Q: What is the target?

A: It is a PRD domain-containing protein from Sebaldella, possibly just one domain of it. The binder is an antibody Fv.

Q: Here are the starting sequences.

Target: MEQNFLEDVRQHLGLSEADFSKYTENAAEVEKILEENNVIFTYEFKLVFYSHIVSFCQRLEAKEKLNVTNSGFEEEVSKEAYGISSKIITMLSEKYGTEADDLEIILAAIQIQLALEFQNQ

Starting binder: VH: EVQLVQSGAEVKKPGESLKISCKGSGYNFPANIMSWVRQMPGKGLEWMGFIDIHDSKINYAPSFQGQVTISADKSISTAYLQWSSLKASDTAMYYCAREEPTEITLIMDSWGQGTLVTVSS VL: DIQMTQSPSSLSASVGDRVTITCRASQSIRRRLAWYQQKPGKAPKLLIYAASILYSGVPSRFSGSGSGTDFTLTISSLQPEDFATYYCQQARKLPYTFGQGTKVEIK

This is the structural model for those sequences.
Amino acid sequence: MEQNFLEDVRQHLGLSEADFSKYTENAAEVEKILEENNVIFTYEFKLVFYSHIVSFCQRLEAKEKLNVTNSGFEEEVSKEAYGISSKIITMLSEKYGTEADDLEIILAAIQIQLALEFQNQ
Amino acid sequence: EVQLVQSGAEVKKPGESLKISCKGSGYNFPANIMSWVRQMPGKGLEWMGFIDIHDSKINYAPSFQGQVTISADKSISTAYLQWSSLKASDTAMYYCAREEPTEITLIMDSWGQGTLVTVSS
Amino acid sequence: DIQMTQSPSSLSASVGDRVTITCRASQSIRRRLAWYQQKPGKAPKLLIYAASILYSGVPSRFSGSGSGTDFTLTISSLQPEDFATYYCQQARKLPYTFGQGTKVEIK
Repeated sequence: MEQNFLEDVRQHLGLSEADFSKYTENAAEVEKILEENNVIFTYEFKLVFYSHIVSFCQRLEAKEKLNVTNSGFEEEVSKEAYGISSKIITMLSEKYGTEADDLEIILAAIQIQLALEFQNQ
Repeated sequence: EVQLVQSGAEVKKPGESLKISCKGSGYNFPANIMSWVRQMPGKGLEWMGFIDIHDSKINYAPSFQGQVTISADKSISTAYLQWSSLKASDTAMYYCAREEPTEITLIMDSWGQGTLVTVSS
Repeated sequence: DIQMTQSPSSLSASVGDRVTITCRASQSIRRRLAWYQQKPGKAPKLLIYAASILYSGVPSRFSGSGSGTDFTLTISSLQPEDFATYYCQQARKLPYTFGQGTKVEIK
């Protein structure tokens, strides 16, 4: 994971270097899963995705859940994208002693689905 | 402020070449996608294709494949639409539009002012 | 290619009227539909994406609904600045395709 990219994620989230450093290993583990599954983001998609991942880790630390309606989002996600997202969300949730939340899996899967569609066009 | 500024109106004859431009500012131009949209006089909107500026990958609509060339120059934040030999049927307004990723989809959220191309026999 | 068919092609309405425009896709586009407004001599403006999500800065009198093949744009109380041509656009598959447009005119 390039240092310039990680700095862009940190600044996008408005986090101090100390607060952000807690997530760099998590980001590296997520990157490995994406590489193993041939998910390739453009730079701006990648920035959005990892900002979401760090925000998700913060929710896990705080034991908070998203307050978002789930209407229609399942329709946007293939089984492939859902499966890749499930691996990521389960891995991160287990690090924080929490069960994987279906809404979190779906939301990350939408971004993975966009990446897969973009690279196959 | 995101701005897309297009080159000025053109009056051409059939068989002439033309290259029109779209200069982006106020955002990370190299990380974005740029679309081109045609509007023939009194008609609706037609998507022509887009360029992923980061890697220079181009997707053309089938009816425009081989009819135009889409390109970009990252160093001056400019996208181009080019004809090697204009036809009278190329008379139209041409818009550039930035595609911005959301968590759910890509959107064409910012549009240039348009370039009117008139090709008269 | 996915064909997008709008209805009606034009309509006349008065300020304060409720206006409904429909858009039909030739195959399922799930919720990947956008609505645009275009005034004469101007570029299109994005109103709604993902069938029902209002773009930032768009007045709340605009709303969208539908999924699959049938979609609706509604203006709950037409304002003078809403007289324009409206386009739907599918973003499910390349090439992106637009409906033919619906012109909303003052009565």

Where is the site?

A: It is a largely helical surface where Y43, F45, F73, I110, L114 and F118 lie among the acidic E44, E76 and E117. Target residues have no prefix, while H: and L: mark the binder's heavy and light chains, each numbered sequentially. All structures and binding effects here are computed estimates that only experiments could confirm.

Q: H:I104 in CDR-H3 grazes I110 and L114, and L:R30 in CDR-L1 touches E76 and forms a salt bridge with E117. Say we engineer in H:I104L and L:R30Y. Gain, loss, or no real change in binding?

A: A predicted gain, and this mutant becomes the running best. H:L104 settles against I110, while L:Y30 keeps the E76 contact without the salt bridge. H:D52 gains a hydrogen bond to the Y43 backbone. Better packing may outweigh the lost charge pairing, but neither change can take the credit alone.

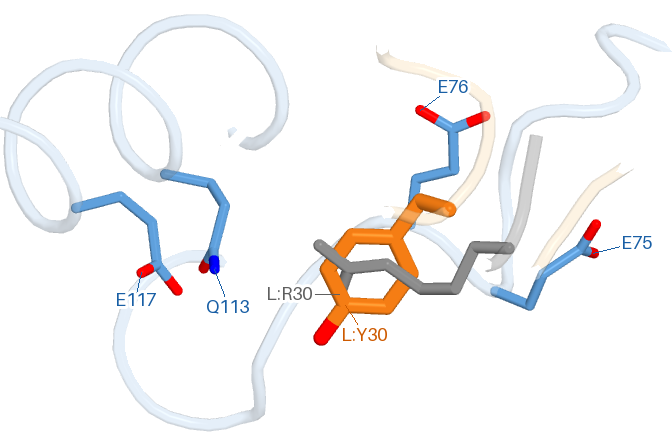
L:R30Y near E75, E76, Q113 and E117, with the old side chain gray, the new one orange and the target's residues blue. Here and below, any dashes link polar atoms that lie close in one sampled model; a bond that most other predictions lack is treated as absent in the text.

Q: H:N32 in CDR-H1 hydrogen-bonds to E44. Is the H:N32G mutant worse at binding than the running best?

A: No, it is predicted to be far better, and it is kept. Glycine hardly reaches E44, but H:E100 no longer sits close to that like charge, and H:E103 gains a hydrogen bond to the target's H52. Removing the side chain may let the neighboring loops settle more comfortably.

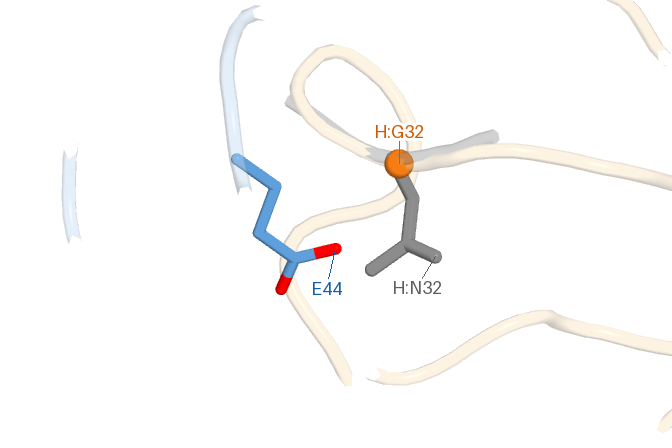
H:N32G beside E44.

Q: L:Y30 rests against E76, and L:K93 in CDR-L3 forms a salt bridge with E117. Does L:Y30L with L:K93R weaken or strengthen binding?

A: It weakens predicted binding, so both are dropped. Leucine still meets E76, but arginine only brushes E117. The lost salt bridge or the lost aromatic ring could be responsible.

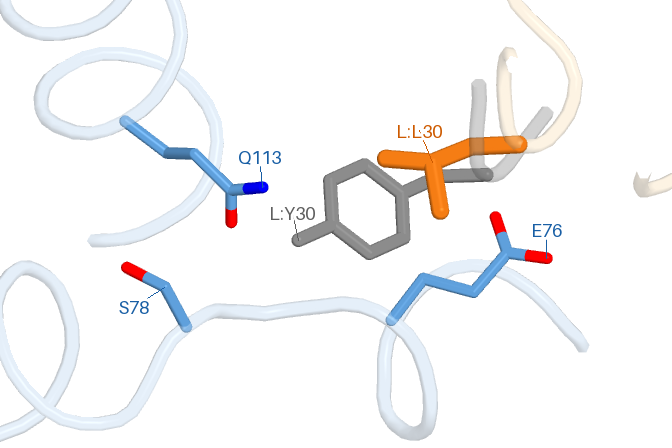
L:Y30L near E76, S78 and Q113.

Q: H:H54 in CDR-H2 lies against Y43. Does H:H54E make this a weaker binder?

A: Yes, weaker in the model, and histidine stays. Glutamate hydrogen-bonds to the Y43 backbone, but H:D52 loses its own bond there, and both H:D52 and H:I33 leave T42. An extra acid beside H:D52 seems a poor trade for a ring against tyrosine.

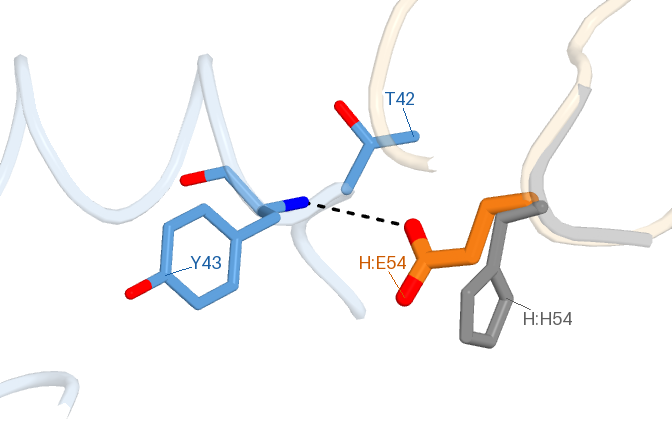
H:H54E near T42 and Y43, with the old binder laid onto the new pose.

Q: L:R31 in CDR-L1 touches F73 and E76, with a backbone hydrogen bond to E76. Say we introduce L:R31F. Gain, loss, or no real change?

A: A computed gain, carried forward. Phenylalanine keeps touching F73 and E76 and also reaches I110, although the backbone bond and the L:K93 salt bridge drop away. A nonpolar ring probably suits this hydrophobic patch better than a charged group.

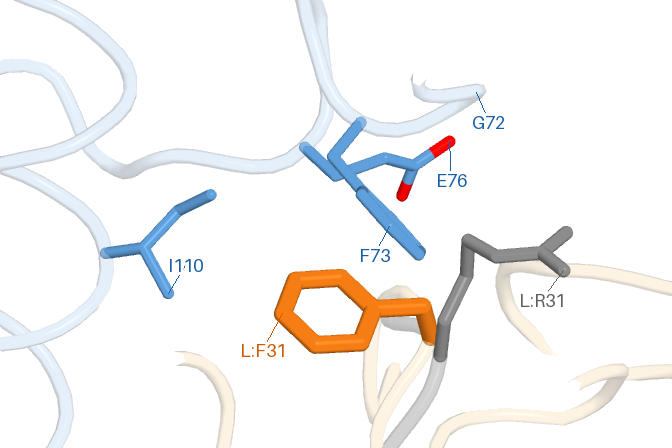
L:R31F among G72, F73, E76 and I110.

Q: H:A31 in CDR-H1 sits against Y43. Is the H:A31L mutant worse at binding than the running best?

A: No, it is predicted to be better, and it becomes the running best. Leucine keeps the Y43 contact and probably covers more of the ring. Elsewhere, L:F31 gains a backbone bond to E76, and H:R98 loses a salt bridge with E44.

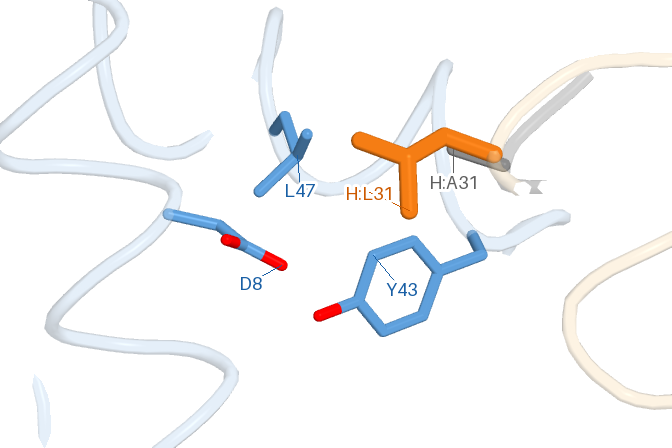
H:A31L near D8, Y43 and L47.

Q: H:S56 in CDR-H2 has no lasting contact with the target. Does H:S56D weaken or strengthen binding?

A: Neither; predicted binding is about steady, and serine stays. Aspartate finds no partner either, so its charge probably matters little here.

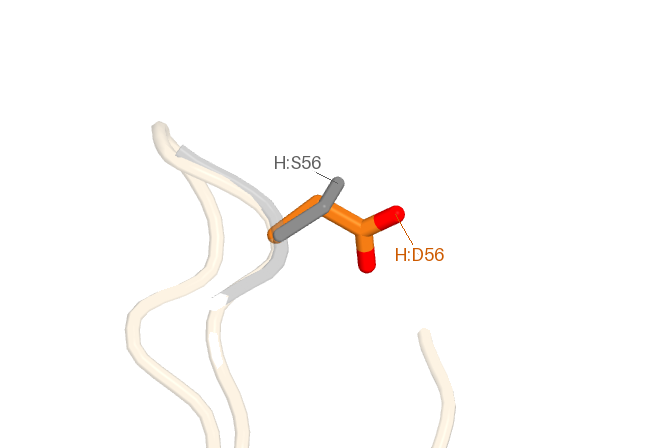
H:S56D, with no target residue close enough to be drawn.

Q: H:D52 in CDR-H2 touches T42 and hydrogen-bonds to the Y43 backbone, while H:H54 leans on Y43. Does H:D52N with H:H54E make this a weaker binder?

A: Yes, it is expected to be weaker, and neither is kept. The pose shifts: H:N52 only skims T42 and F118, H:E54 bonds to the Y43 backbone, and H:I33 and H:F50 leave T42. Removing the neighboring acid does not rescue the glutamate, so crowded charges are unlikely to be its only problem.

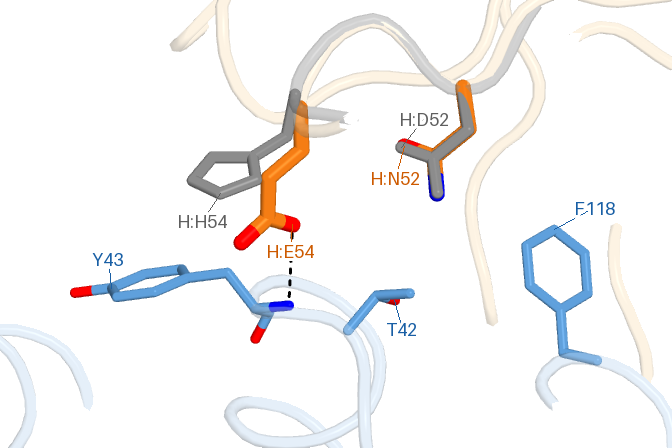
H:D52N and H:H54E near T42, Y43 and F118, with the old binder laid onto the new pose.

Q: H:D55 in CDR-H2 makes only glancing contact with Y43. Say we engineer in H:D55V. Gain, loss, or no real change?

A: A large predicted loss, so aspartate stays. Valine makes no stable contact, H:F50 leaves T42, and L:F31 loses its backbone bond to E76. The direct contacts do not explain so large an effect; aspartate may support a loop shape that branched valine disfavors.

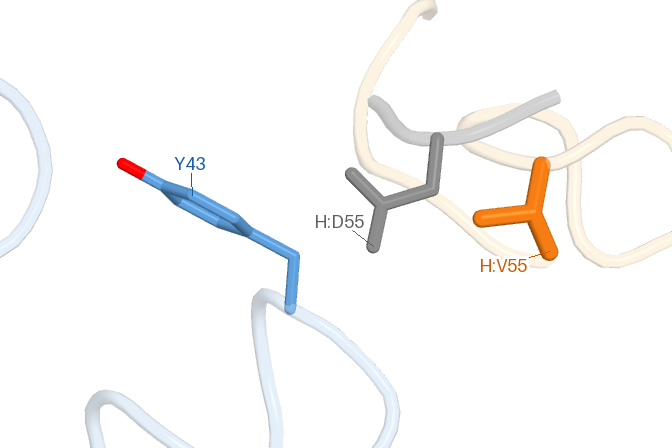
H:D55V near Y43.

Q: H:H54 meets Y43, while L:F31 touches F73, E76 and I110 and has its backbone bond to E76. Is the mutant with H:H54E and L:F31R worse at binding than the running best?

A: Yes, far worse by prediction, and it is discarded. The pose shifts, H:E54 hardly meets T42 or Y43, and H:I33, H:F50 and H:D52 all leave T42. L:R31 touches F73 and bonds to the S71 backbone but misses I110. Giving up a ring on each chain plausibly loosens both sides of the interface.

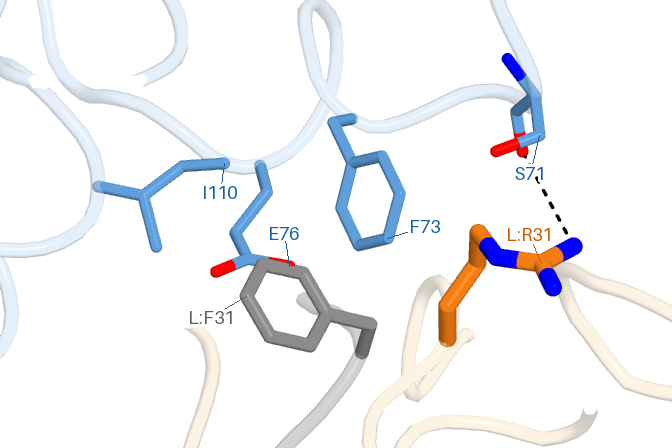
L:F31R near S71, F73, E76 and I110.

Q: H:E100 in CDR-H3 now makes no consistent target contact. Does H:E100K weaken or strengthen binding?

A: Neither; computed binding is about the same, and the change is not adopted. Lysine also finds no partner. Even near an acidic surface, a positive charge seems to offer little unless it reaches something.

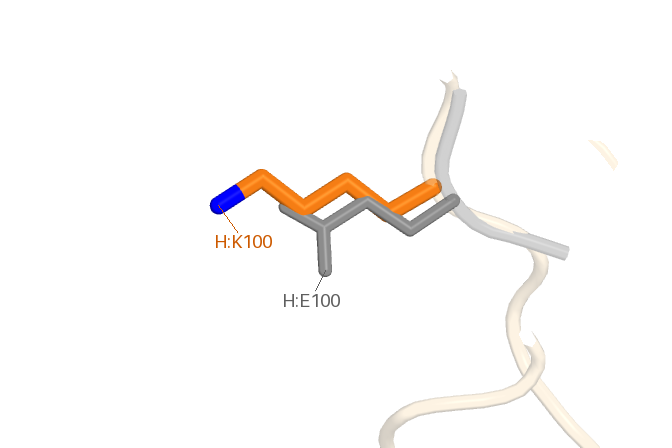
H:E100K, with no target residue close enough to be drawn.

Q: H:L106 in CDR-H3 nestles against F45 and F118. Does H:L106F make this a weaker binder?

A: Yes, weaker in the prediction, so leucine remains. Phenylalanine keeps both contacts and adds L114, but H:F50 loses T42 and F118, and H:D52 comes off T42. The larger ring probably crowds out its neighbors.

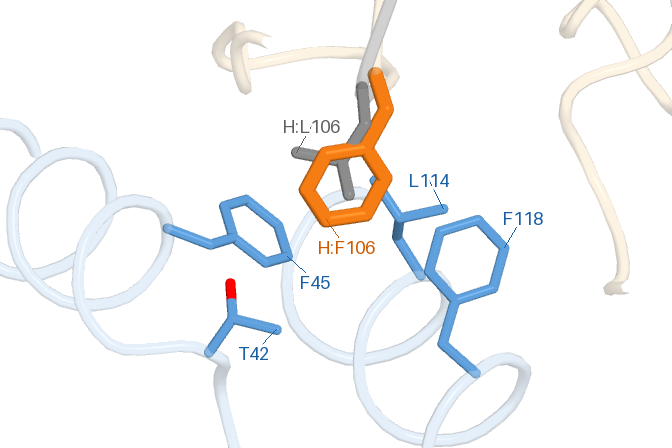
H:L106F among T42, F45, L114 and F118.

Q: H:H54 still lies against Y43. Say we make H:H54E alone again, now with H:L31 and L:F31 in place. Gain, loss, or no real change?

A: A large modelled loss, and it is rejected. Glutamate again bonds to the Y43 backbone, but the pose shifts and H:I33, H:F50 and H:D52 lose T42. Histidine apparently helps seat this part of the binder, and its replacement could by itself account for the loss seen when paired with L:F31R.

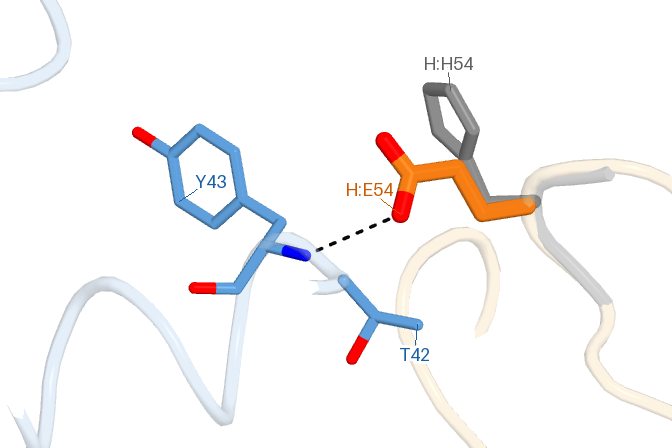
H:H54E beside T42 and Y43, with the old binder laid onto the new pose.

Q: H:D52 holds T42 and the Y43 backbone, while H:E99 in CDR-H3 just brushes E44. Is the mutant with H:D52N and H:E99L worse at binding than the running best?

A: Yes, it is predicted to be far worse, and both are dropped. H:N52 loses the backbone bond, H:L99 finds no partner, and the pose shifts, taking H:P101 off V48. Asparagine may be a poorer hydrogen-bond acceptor here, but H:D52N is never tried alone, so the blame is uncertain.

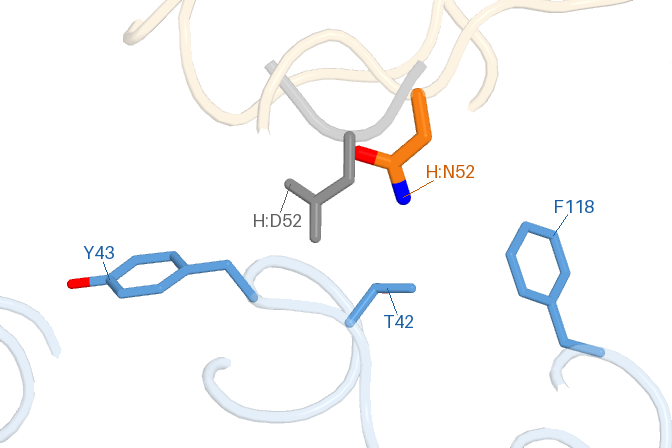
H:D52N near T42, Y43 and F118.

Q: H:L104 lies against F73 and I110. Does H:L104S weaken or strengthen binding?

A: It weakens computed binding, and leucine is retained. Serine still touches F73 but loses I110, and H:E103 lets go of the target's H52. A small polar side chain probably leaves this hydrophobic patch underfilled.

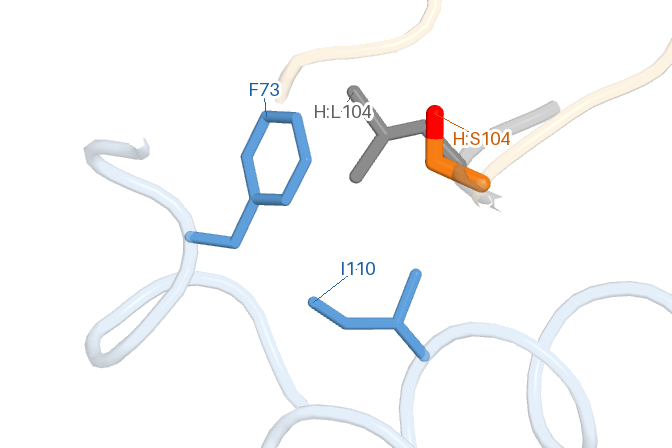
H:L104S beside F73 and I110.

Q: H:D55 grazes Y43, and L:F31 spans F73, E76 and I110. Does H:D55V with L:F31R make this a weaker binder?

A: Yes, much weaker in the model, so neither is kept. L:R31 forms a salt bridge with E76 but misses I110, valine makes no lasting contact, and H:D52 loses T42 and Y43. H:D55V alone already gives a large predicted loss, and the new salt bridge does not offset it.

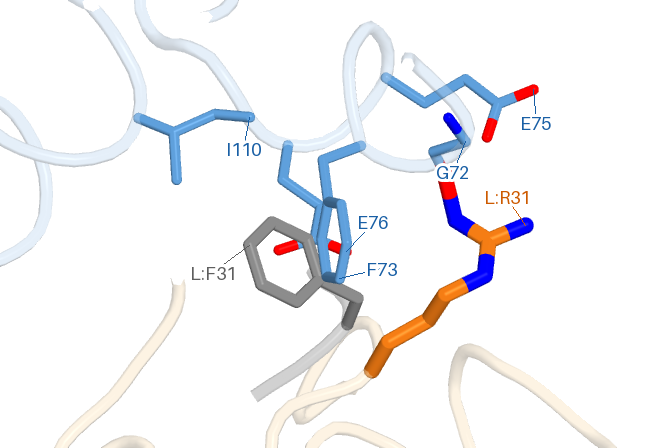
L:F31R among G72, F73, E75, E76 and I110.

Q: H:L31 rests on Y43. Say we engineer in H:L31P. Gain, loss, or no real change?

A: A predicted loss, and leucine stays. Proline loses Y43 and the pose shifts, pulling H:F50 off T42 and F118 and bringing H:D52 near the like charge of E44. Since even alanine reaches Y43, proline's constraint on the backbone may matter as much as its size.

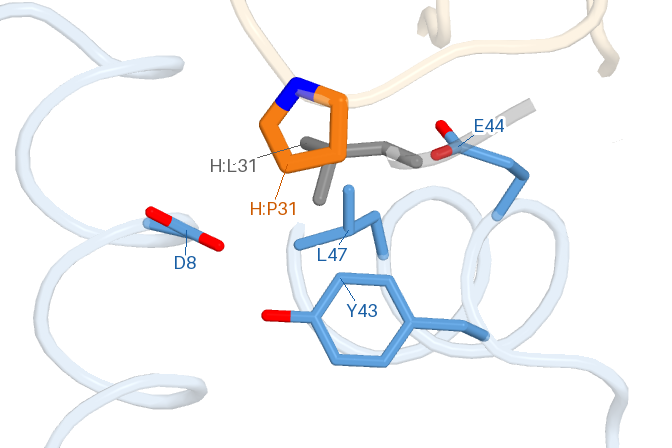
H:L31P near D8, Y43, E44 and L47.

Q: Which design is best overall?

A: The one carrying H:A31L, H:N32G, H:I104L, L:R30Y and L:R31F. It is predicted to bind far better than the start, with a confidently modelled interface.

Final binder: VH: EVQLVQSGAEVKKPGESLKISCKGSGYNFPLGIMSWVRQMPGKGLEWMGFIDIHDSKINYAPSFQGQVTISADKSISTAYLQWSSLKASDTAMYYCAREEPTELTLIMDSWGQGTLVTVSS VL: DIQMTQSPSSLSASVGDRVTITCRASQSIYFRLAWYQQKPGKAPKLLIYAASILYSGVPSRFSGSGSGTDFTLTISSLQPEDFATYYCQQARKLPYTFGQGTKVEIK

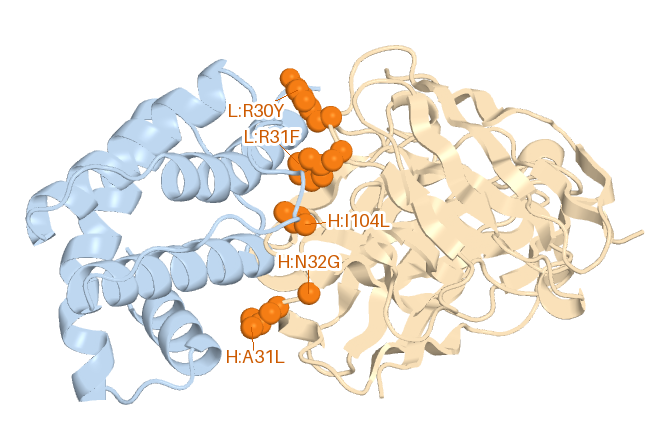
The whole final complex, with the target pale blue, the binder pale orange and the side chains that differ from the start as orange spheres.

Q: What does this target want from a binder?

A: The predictions favor well-fitted nonpolar and ring side chains on its hydrophobic patches. H:L31 and H:H54 cover Y43, while H:L104 and L:F31 cover F73 and I110. F45 and F118 suit the medium-sized H:L106, with H:P101 also meeting F45, and H:F50, L:L94 and L:Y96 around F118. Glycine at H:32 is strongly favored over asparagine.

The modelled polar contacts are specific: H:D52 to the Y43 backbone, H:E103 to the target's H52, L:R32 to the I110 backbone, and L:R92 and L:K93 to E117. H:D55 is worth keeping despite its slight contact.

The predictions argue against glutamate at H:54, valine at H:55, proline at H:31, serine at H:104 and phenylalanine at H:106, and show no benefit from charges that reach no partner. Above all, they favor leaving H:I33, H:F50 and H:D52 seated around T42, since most mutants predicted to bind more weakly disturb that cluster.